Sequence variants of a minibinder against ribonuclease HI

The target is ribonuclease HI from Enterococcaceae, possibly a single domain of the protein: MLNVYTDGASAGNPGPSGLGLLITGENIHQQINLPLPDMDNHEAEWVAICYALHYLIKNNDTNQTIILHSDSKTAMQIIQQNQTKKPKFKPYLNFIQAHTDFFPLILFQWIPEKQNKGADSLAKQGLQQAKNCSNQEKLAKSIAFLHEA

The starting design is a minibinder of 91 residues: MASIFVLGEEVSFEDIVRFLEDIIERFVKKRNAKIVSDGINGVERILKAKKEKRFLRQIRKAKRAFERGGLSEEALENLEKVLESVKKEAQ

Predicted complex (target, then binder):
Amino acid sequence: MLNVYTDGASAGNPGPSGLGLLITGENIHQQINLPLPDMDNHEAEWVAICYALHYLIKNNDTNQTIILHSDSKTAMQIIQQNQTKKPKFKPYLNFIQAHTDFFPLILFQWIPEKQNKGADSLAKQGLQQAKNCSNQEKLAKSIAFLHEA
Amino acid sequence: MASIFVLGEEVSFEDIVRFLEDIIERFVKKRNAKIVSDGINGVERILKAKKEKRFLRQIRKAKRAFERGGLSEEALENLEKVLESVKKEAQ
């Protein structure tokens, strides 16, 4: 079983953004941060969840149960409902729906922000990298995976 | 439909029924005992978070039967009893 912690961070609405991904299991401990193009905090949270699935698939970590932890109550509620009326979030939900069949079982767990400090710190590191990079075209490469078949 | 389940106290009994149905299907098809175990633990987490003491005792009975005998008839019977009990509550 892999415990996955995701968080997004943004310095504006929209503004410089980053994601954090913490993966823990019996013989695994991975800490990932990634700078993102300008977006708001809600979008960054969704991108972090999508990136977690993409990362696990890319690394062939698809043979065990995933528990994905998020401090976004809105994202967890939308995932539970398996639908959304908000056009802004629909593409991220579609991505999740399209990529879950790679895994035998995915469990989503809402957690309070104080229990997500590891992923939060990583997201802030990604955010700082985005602030240090003035090239939005280069930053947009971080989210190119959202448009891959 | 993907095998996606949200955990926590706000999960409806209808969603717990769907989760139990998925676990039992995997059990009957003899699919990966580890994944069935993880599913049982997921249901236990939901019922603990909801403070559903009766259902929590029932799922823990199923969990113990699974730990003793894996994909056994006893474990399946206990899971089916949890499903029947939660179904009545969801109505």

The site centres on the target strand from Leu105 to Gln109, with neighbouring helices (Ile79, Gln80, Thr100) and loops (Gln64, Thr65, Pro104). The binder lays its first strand alongside, and the backbones of its Ser3, Phe5 and Leu7 hydrogen-bond with the backbone at target Ile106 and Phe108. The binder's first helix places Phe19 against target Leu107, while its second brings Ile35 and Asp38 to the target loops.

All structures and binding outcomes described here come from computation, and none has been measured. Each mutant is built on the running best and compared with it, and mutations always refer to binder positions.

1. Leu7Ser is predicted to weaken binding greatly. In the starting design, this strand residue rests against target Leu107 and pairs its backbone with target Phe108. With serine, the binder has no reliable placement. Serine can make the same backbone hydrogen bond, so the likely problem is the loss of a nonpolar side chain that covers the target strand and helps hold the pairing in place. The starting design stays the running best.

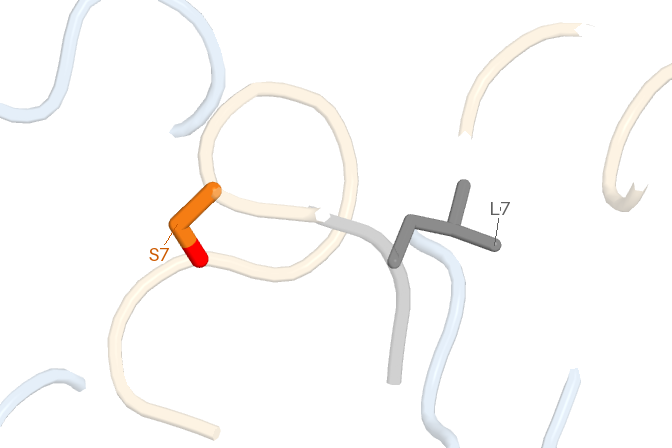
Leu7Ser, with the old binder overlaid on the new pose and no target residue near enough to draw; close-ups show old side chains in gray, new ones in orange and target residues in blue. In every panel, a dashed line is a polar contact in that particular model; only those that persist from model to model count as bonds in the text.

2. Val11Thr with Asp22His is superior by the score. Loop residue Val11 only grazes target Gln80, whereas threonine, similar in shape but carrying a hydroxyl, hydrogen-bonds to it. In the first helix, Asp22 has no lasting contact, while His22 bonds to the backbone of target Pro104. Binder Ser3 also gains a bond to the backbone of target Thr100, and binder Leu7 and Phe19 now reach target Gln109 and Leu105, respectively. Either mutation could be responsible, and both are carried forward.

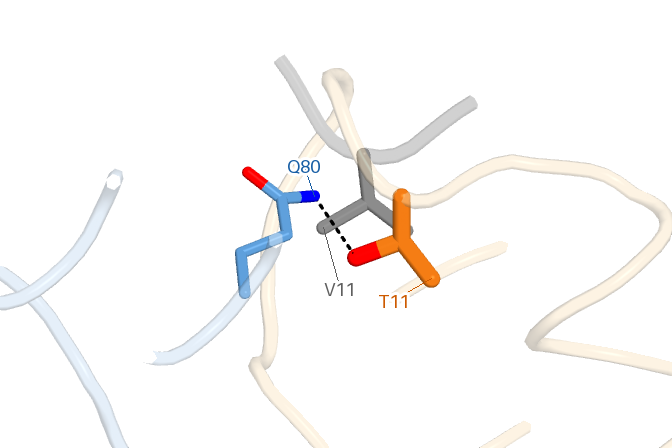
Val11Thr, shown with target Gln80.

3. Ala2Lys leaves predicted binding about the same. In the running best, Ala2 sits in the N-terminal loop without a steady partner, and lysine merely brushes target Asn82 and Asp101. An opposite charge nearby does not guarantee a salt bridge, especially for a flexible side chain near a chain end. Ala2 is retained.

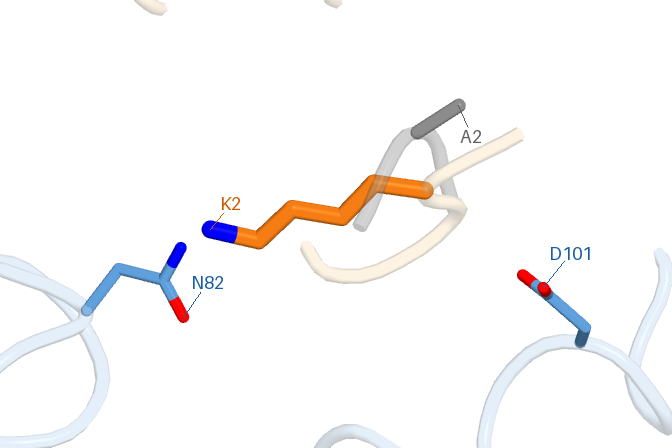
Ala2Lys beside target Asn82 and Asp101.

4. Asp38Phe is far inferior by the score. From the second helix, Asp38 hydrogen-bonds to target Thr65 and lies against both that residue and target Met1. The mutant yields no dependable complex. A phenyl ring cannot replace the hydrogen bond and needs much more room, so lost polarity and crowding are both plausible causes. The mutation is dropped.

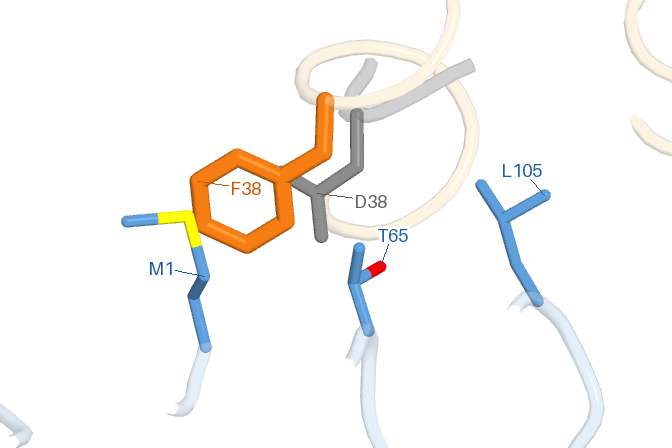
Asp38Phe with target Met1, Thr65 and Leu105.

5. Ile35Leu together with Asp38Phe is predicted to weaken binding sharply. Ile35, a helical turn from Asp38, normally nestles among target Gln64, Thr65, Pro104 and Leu105, but this mutant cannot be placed with confidence. Since Asp38Phe does comparable damage alone, the result says little about whether leucine can stand in for isoleucine. Neither is kept.

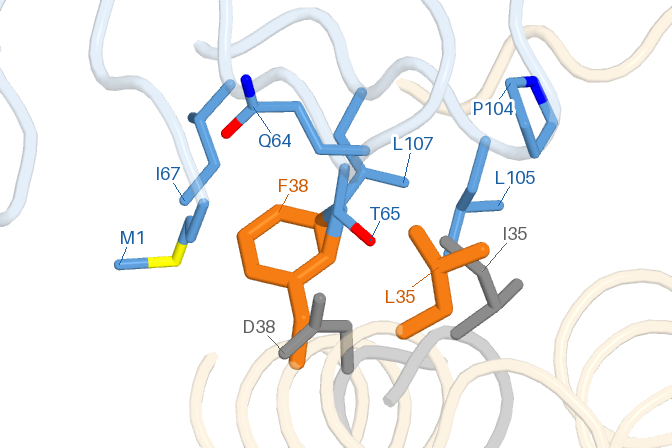
Ile35Leu and Asp38Phe among target residues including Gln64, Thr65, Pro104 and Leu105.

6. Leu7Ile plus Ile35Thr is inferior by the score. Ile7 preserves leucine's contacts with target Leu107 and Gln109, along with the backbone bond to target Phe108. Thr35 still meets target Pro104 and Leu105 but loses Gln64 and Thr65, and binder Arg26 loses its bond to the target Pro104 backbone. The smaller, more polar threonine may fill its niche less well, although a cost from Ile7 cannot be excluded. The running best is unchanged.

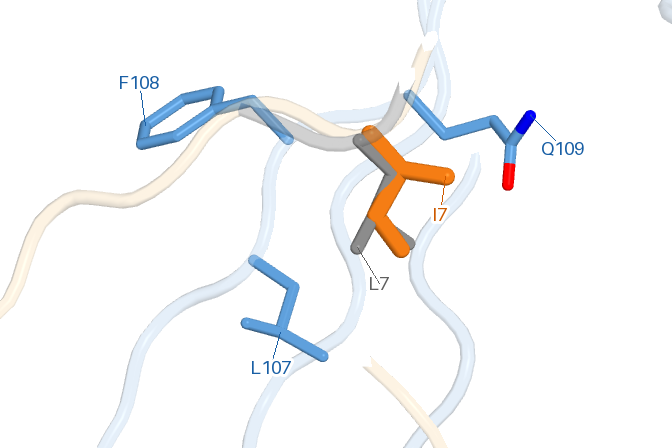
Leu7Ile against target Leu107, Phe108 and Gln109.

7. With Lys34Trp, binding is predicted to weaken a great deal. Lys34, in the second helix, makes only glancing contact with target Met1, yet the mutant has no trustworthy pose. So small a contact does not explain so large a loss. Perhaps the rigid indole ring cannot move aside at the interface rim as lysine can. Lys34 stays.

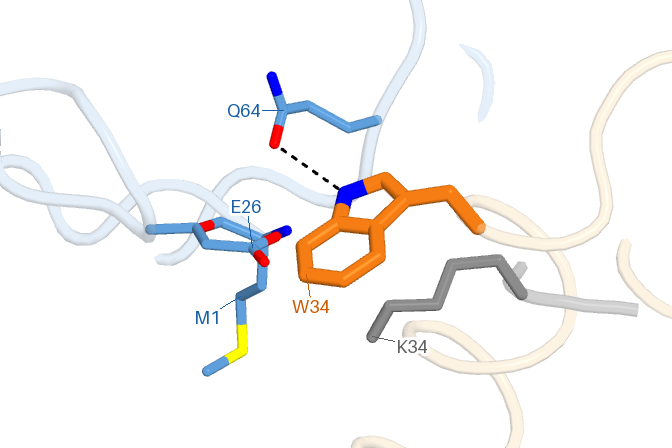
Lys34Trp near target Met1, Glu26 and Gln64.

8. Asp15Phe comes out inferior by the score. In the running best, this first-helix aspartate just skims target Gln80. Phenylalanine instead lies against target Ile67, Leu107 and Gln109, with the binder in a different pose. The ring finds nonpolar company, but apparently in a poorer overall arrangement, so new contacts at one residue need not mean a better interface. It is not carried forward.

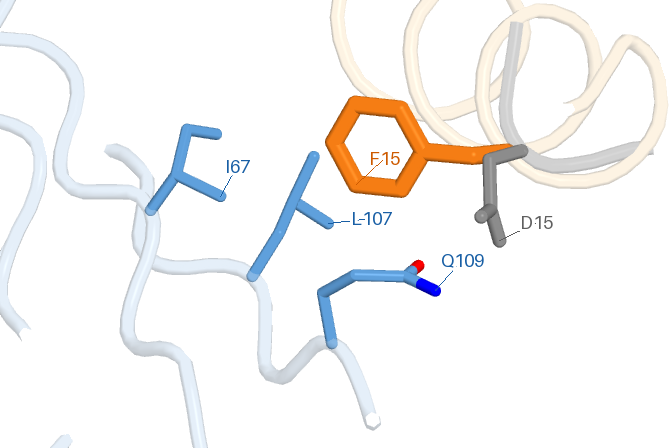
Asp15Phe with target Ile67, Leu107 and Gln109, the old binder overlaid on the new pose.

9. Arg26Ile is predicted to strengthen binding. Arg26, in the first helix, leans on target Pro104 and hydrogen-bonds to its backbone, whereas isoleucine hardly reaches it. The contacts therefore do not account for the gain. One possibility is that, with binder His22 already bonding to that backbone, holding a long, charged arginine in place costs more than it returns. Ile26 joins Thr11 and His22 in the running best.

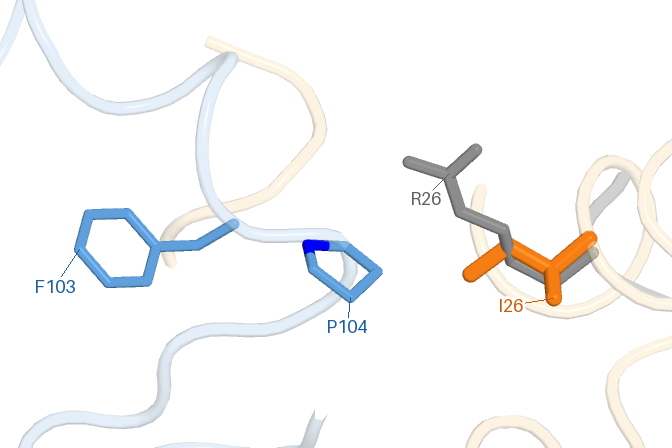
Arg26Ile next to target Phe103 and Pro104.

10. Phe5Ile with Glu10Val is about level by the score. On the strand, Ile5 keeps target Leu107 and the backbone bond to Phe108 but gives up target Leu105 and the bond to Ile106. In the loop, Val10 lacks the backbone hydrogen bond that Glu10 makes to target Gln80. The pose shifts, and binder Ser3 loses its bonds to target Thr100, Phe103 and Ile106. In exchange, binder Val6 meets target Met76, binder Leu7 pairs with the backbone of target Trp110, and binder Glu9 forms a salt bridge with target Lys73. Gains at one end of the strand seem to offset losses at the other, and the pair is not adopted.

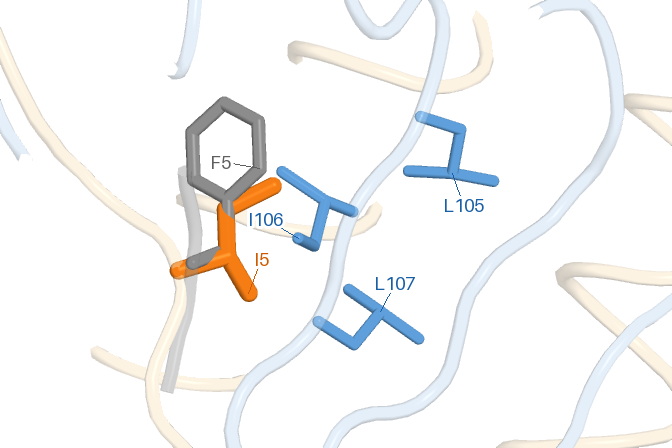
Phe5Ile with target Leu105, Ile106 and Leu107.

11. Ser3Gly makes no clear difference to predicted binding. Ser3, just ahead of the strand, hydrogen-bonds to the backbones of target Thr100 and Phe103. Glycine loses these bonds but keeps the main-chain pairing with target Ile106. This suggests the hydroxyl adds little net benefit, perhaps because water serves those groups about as well. The running best keeps serine.

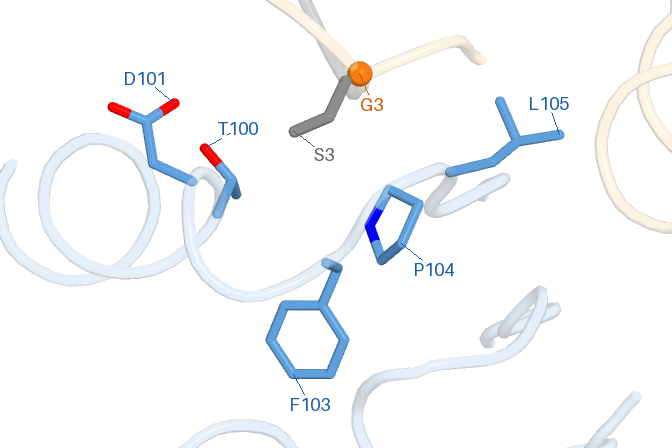
Ser3Gly with target Thr100, Asp101, Phe103, Pro104 and Leu105.

12. Phe19Trp combined with His22Glu is greatly inferior by the score. In the first helix, Phe19 covers target Leu105 and Leu107, and His22 bonds to the target Pro104 backbone. No convincing pose remains after the change. Tryptophan may be too large for the space over the leucines, and charged glutamate cannot donate a hydrogen bond to a backbone carbonyl. Their effects cannot be separated, and both are discarded.

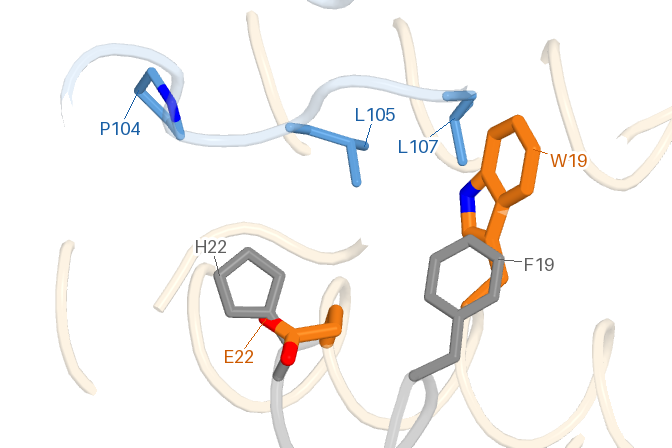
Phe19Trp and His22Glu facing target Pro104, Leu105 and Leu107.

13. Val6Ala and Glu10Met together are predicted to weaken binding. Val6 reaches from the strand to target Ile79 and Gln80, while alanine touches only Gln80. Met10 retains the backbone bond to target Gln80, which does not need a glutamate side chain. Lost nonpolar contact with target Ile79 is thus the likelier cause, though the pair does not prove it. Neither mutation is retained.

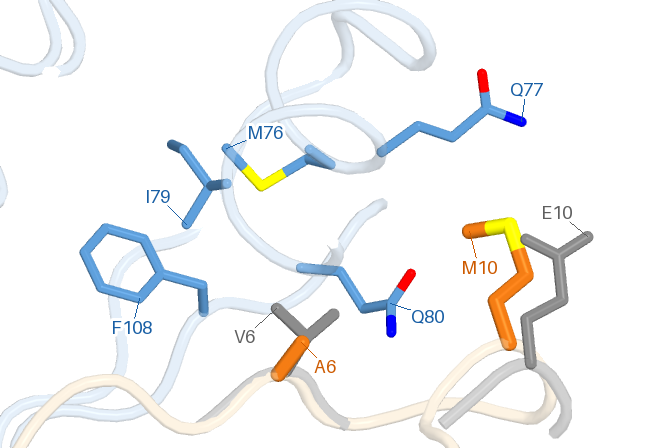
Val6Ala and Glu10Met with target Met76, Gln77, Ile79, Gln80 and Phe108.

14. Gly39Gln is, by the score, far inferior to the running best. Gly39 lies in the second helix, just within reach of target Leu105, and with glutamine the binder's position becomes uncertain. Having no side chain may be what lets the helix approach so closely, in which case glutamine would push the surfaces apart. Glycine remains.

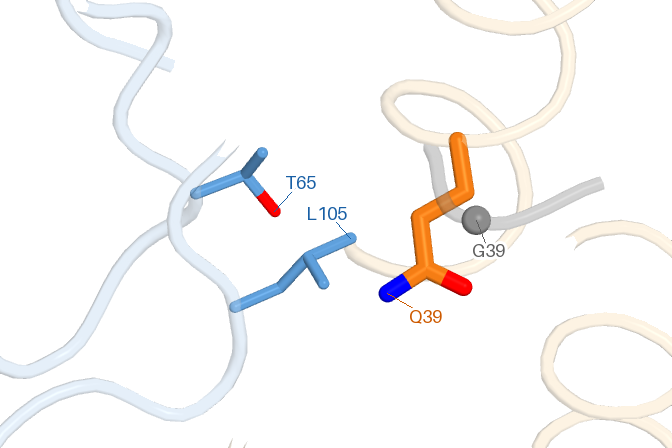
Gly39Gln near target Thr65 and Leu105.

15. For Glu10Asp with Asp38Phe, the prediction is much weaker binding. The running best bonds to target Gln80 through the Glu10 backbone and to target Thr65 through Asp38, but the mutant gives no reliable structure in which to follow either. Every mutant so far with Phe38 has fared this badly, which points to it more than to the modest shortening at position 10. Both are set aside.

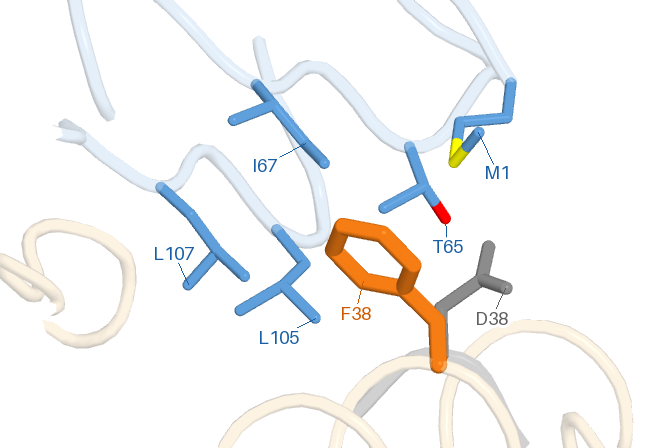
Asp38Phe with target Met1, Thr65, Ile67, Leu105 and Leu107.

16. Phe5Tyr plus Leu7Asn is inferior by the score, and by a wide margin. Between them, Phe5 and Leu7 cover target Leu105, Leu107 and Gln109 while pairing with the target backbone. Both replacements bring polar groups to this largely greasy surface, and no credible pose emerges. The result resembles Leu7Ser, so asparagine could suffice to explain it, leaving tyrosine's effect unknown. The running best stands.

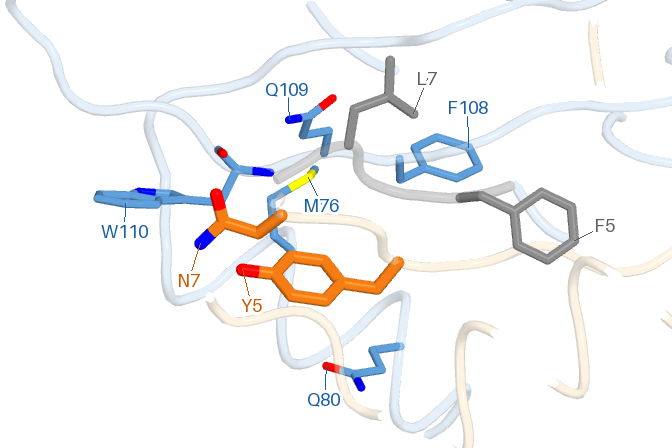
Phe5Tyr and Leu7Asn with target Met76, Gln80, Phe108, Gln109 and Trp110, the old binder overlaid on the new pose.

17. Val6Gln is predicted to weaken binding. Glutamine keeps the contact with target Gln80 but trades target Ile79 for Phe108. As in the mutant containing Val6Ala, losing Ile79 accompanies a poorer result. A compact, beta-branched hydrophobic residue probably suits both this patch and the binder's strand conformation, and Val6 is kept.

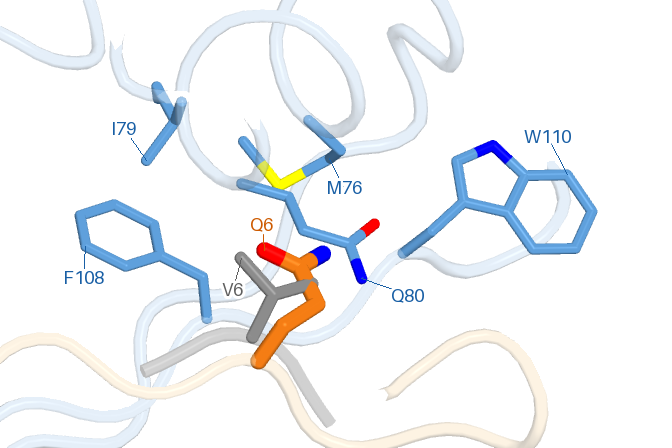
Val6Gln among target Met76, Ile79, Gln80, Phe108 and Trp110.

18. Phe5Leu with Asp38Ser is inferior by the score. Leu5 maintains the backbone pairing and the contact with target Leu107 but no longer reaches target Leu105. Ser38 still touches and hydrogen-bonds to target Thr65. Reduced coverage of Leu105 is a reasonable suspect, since the Phe5Ile mutant, which lost it at no net cost, had new contacts to compensate. Removing the charge at position 38 may also matter. Neither change goes forward.

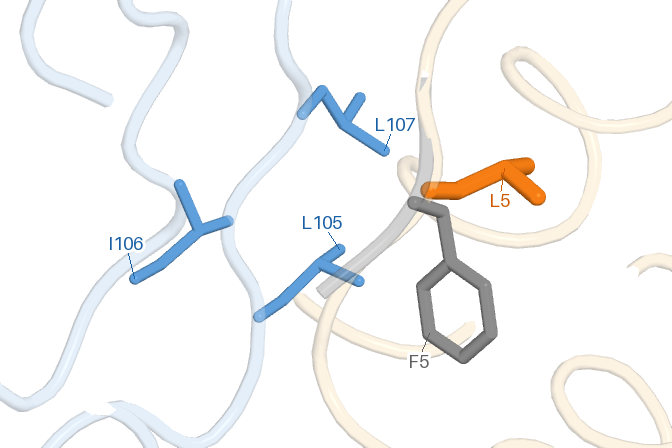
Phe5Leu against target Leu105, Ile106 and Leu107.

19. Ile4Ala is predicted to strengthen binding. At the start of the strand, Ile4 contacts target Thr100, Ile106 and Phe108, and alanine keeps only Thr100. However, binder Met1 now rests on target Ile96, and the backbones of binder Ala2 and Ser3 hydrogen-bond to target Asp101. The smaller side chain seems to let the N-terminus settle against the target helix, repaying the lost packing. Ala4 enters the running best.

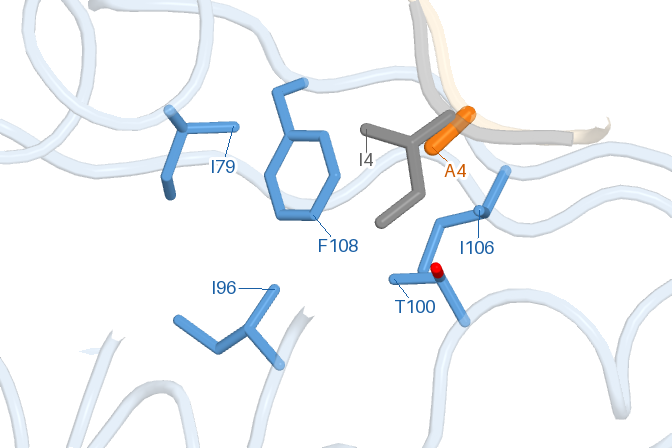
Ile4Ala with target Ile79, Ile96, Thr100, Ile106 and Phe108.

The best design overall is mutant 19, which carries Ile4Ala, Val11Thr, Asp22His and Arg26Ile. It is far superior to the starting design by the score, and its interface is predicted with confidence.

Its sequence is: MASAFVLGEETSFEDIVRFLEHIIEIFVKKRNAKIVSDGINGVERILKAKKEKRFLRQIRKAKRAFERGGLSEEALENLEKVLESVKKEAQ

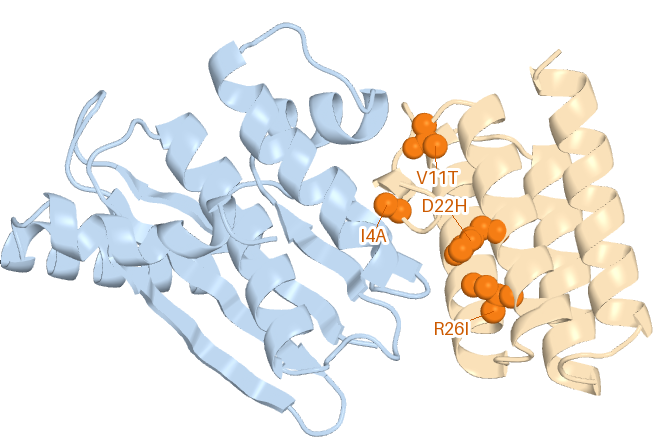
The whole final complex, with the target in pale blue, the binder in pale orange and the side chains that differ from the start as orange spheres.

Against this target, the predictions favor a binder strand that pairs with the backbone of target Ile106 and Phe108, supported by nonpolar side chains. Binder Phe5, Leu7 and Phe19 cover the patch formed by target Leu105 and Leu107, binder Val6 reaches target Ile79 and Gln80, and binder Ile35 fills the niche by target Gln64 and Pro104. Single mutations support leucine at position 7 and valine at 6, while the evidence for positions 5, 19 and 35 comes from paired changes.

Around that core, the predictions favor small or polar binder residues in particular places: alanine at 4, with the N-terminus lying along target Ile96 to Asp101, glycine at 39, and a short hydrogen-bonding side chain such as aspartate at 38, facing target Thr65. Thr11 and His22 are favored as a pair, although only the His22 bond to the target Pro104 backbone features in the final interface. Isoleucine is preferred to arginine at binder position 26 despite touching the target less.

The changes to avoid, on these predictions, are polar residues at binder positions 6 and 7, large aromatics at 15, 34 and 38, added bulk at 39, and the combination of Trp19 with Glu22.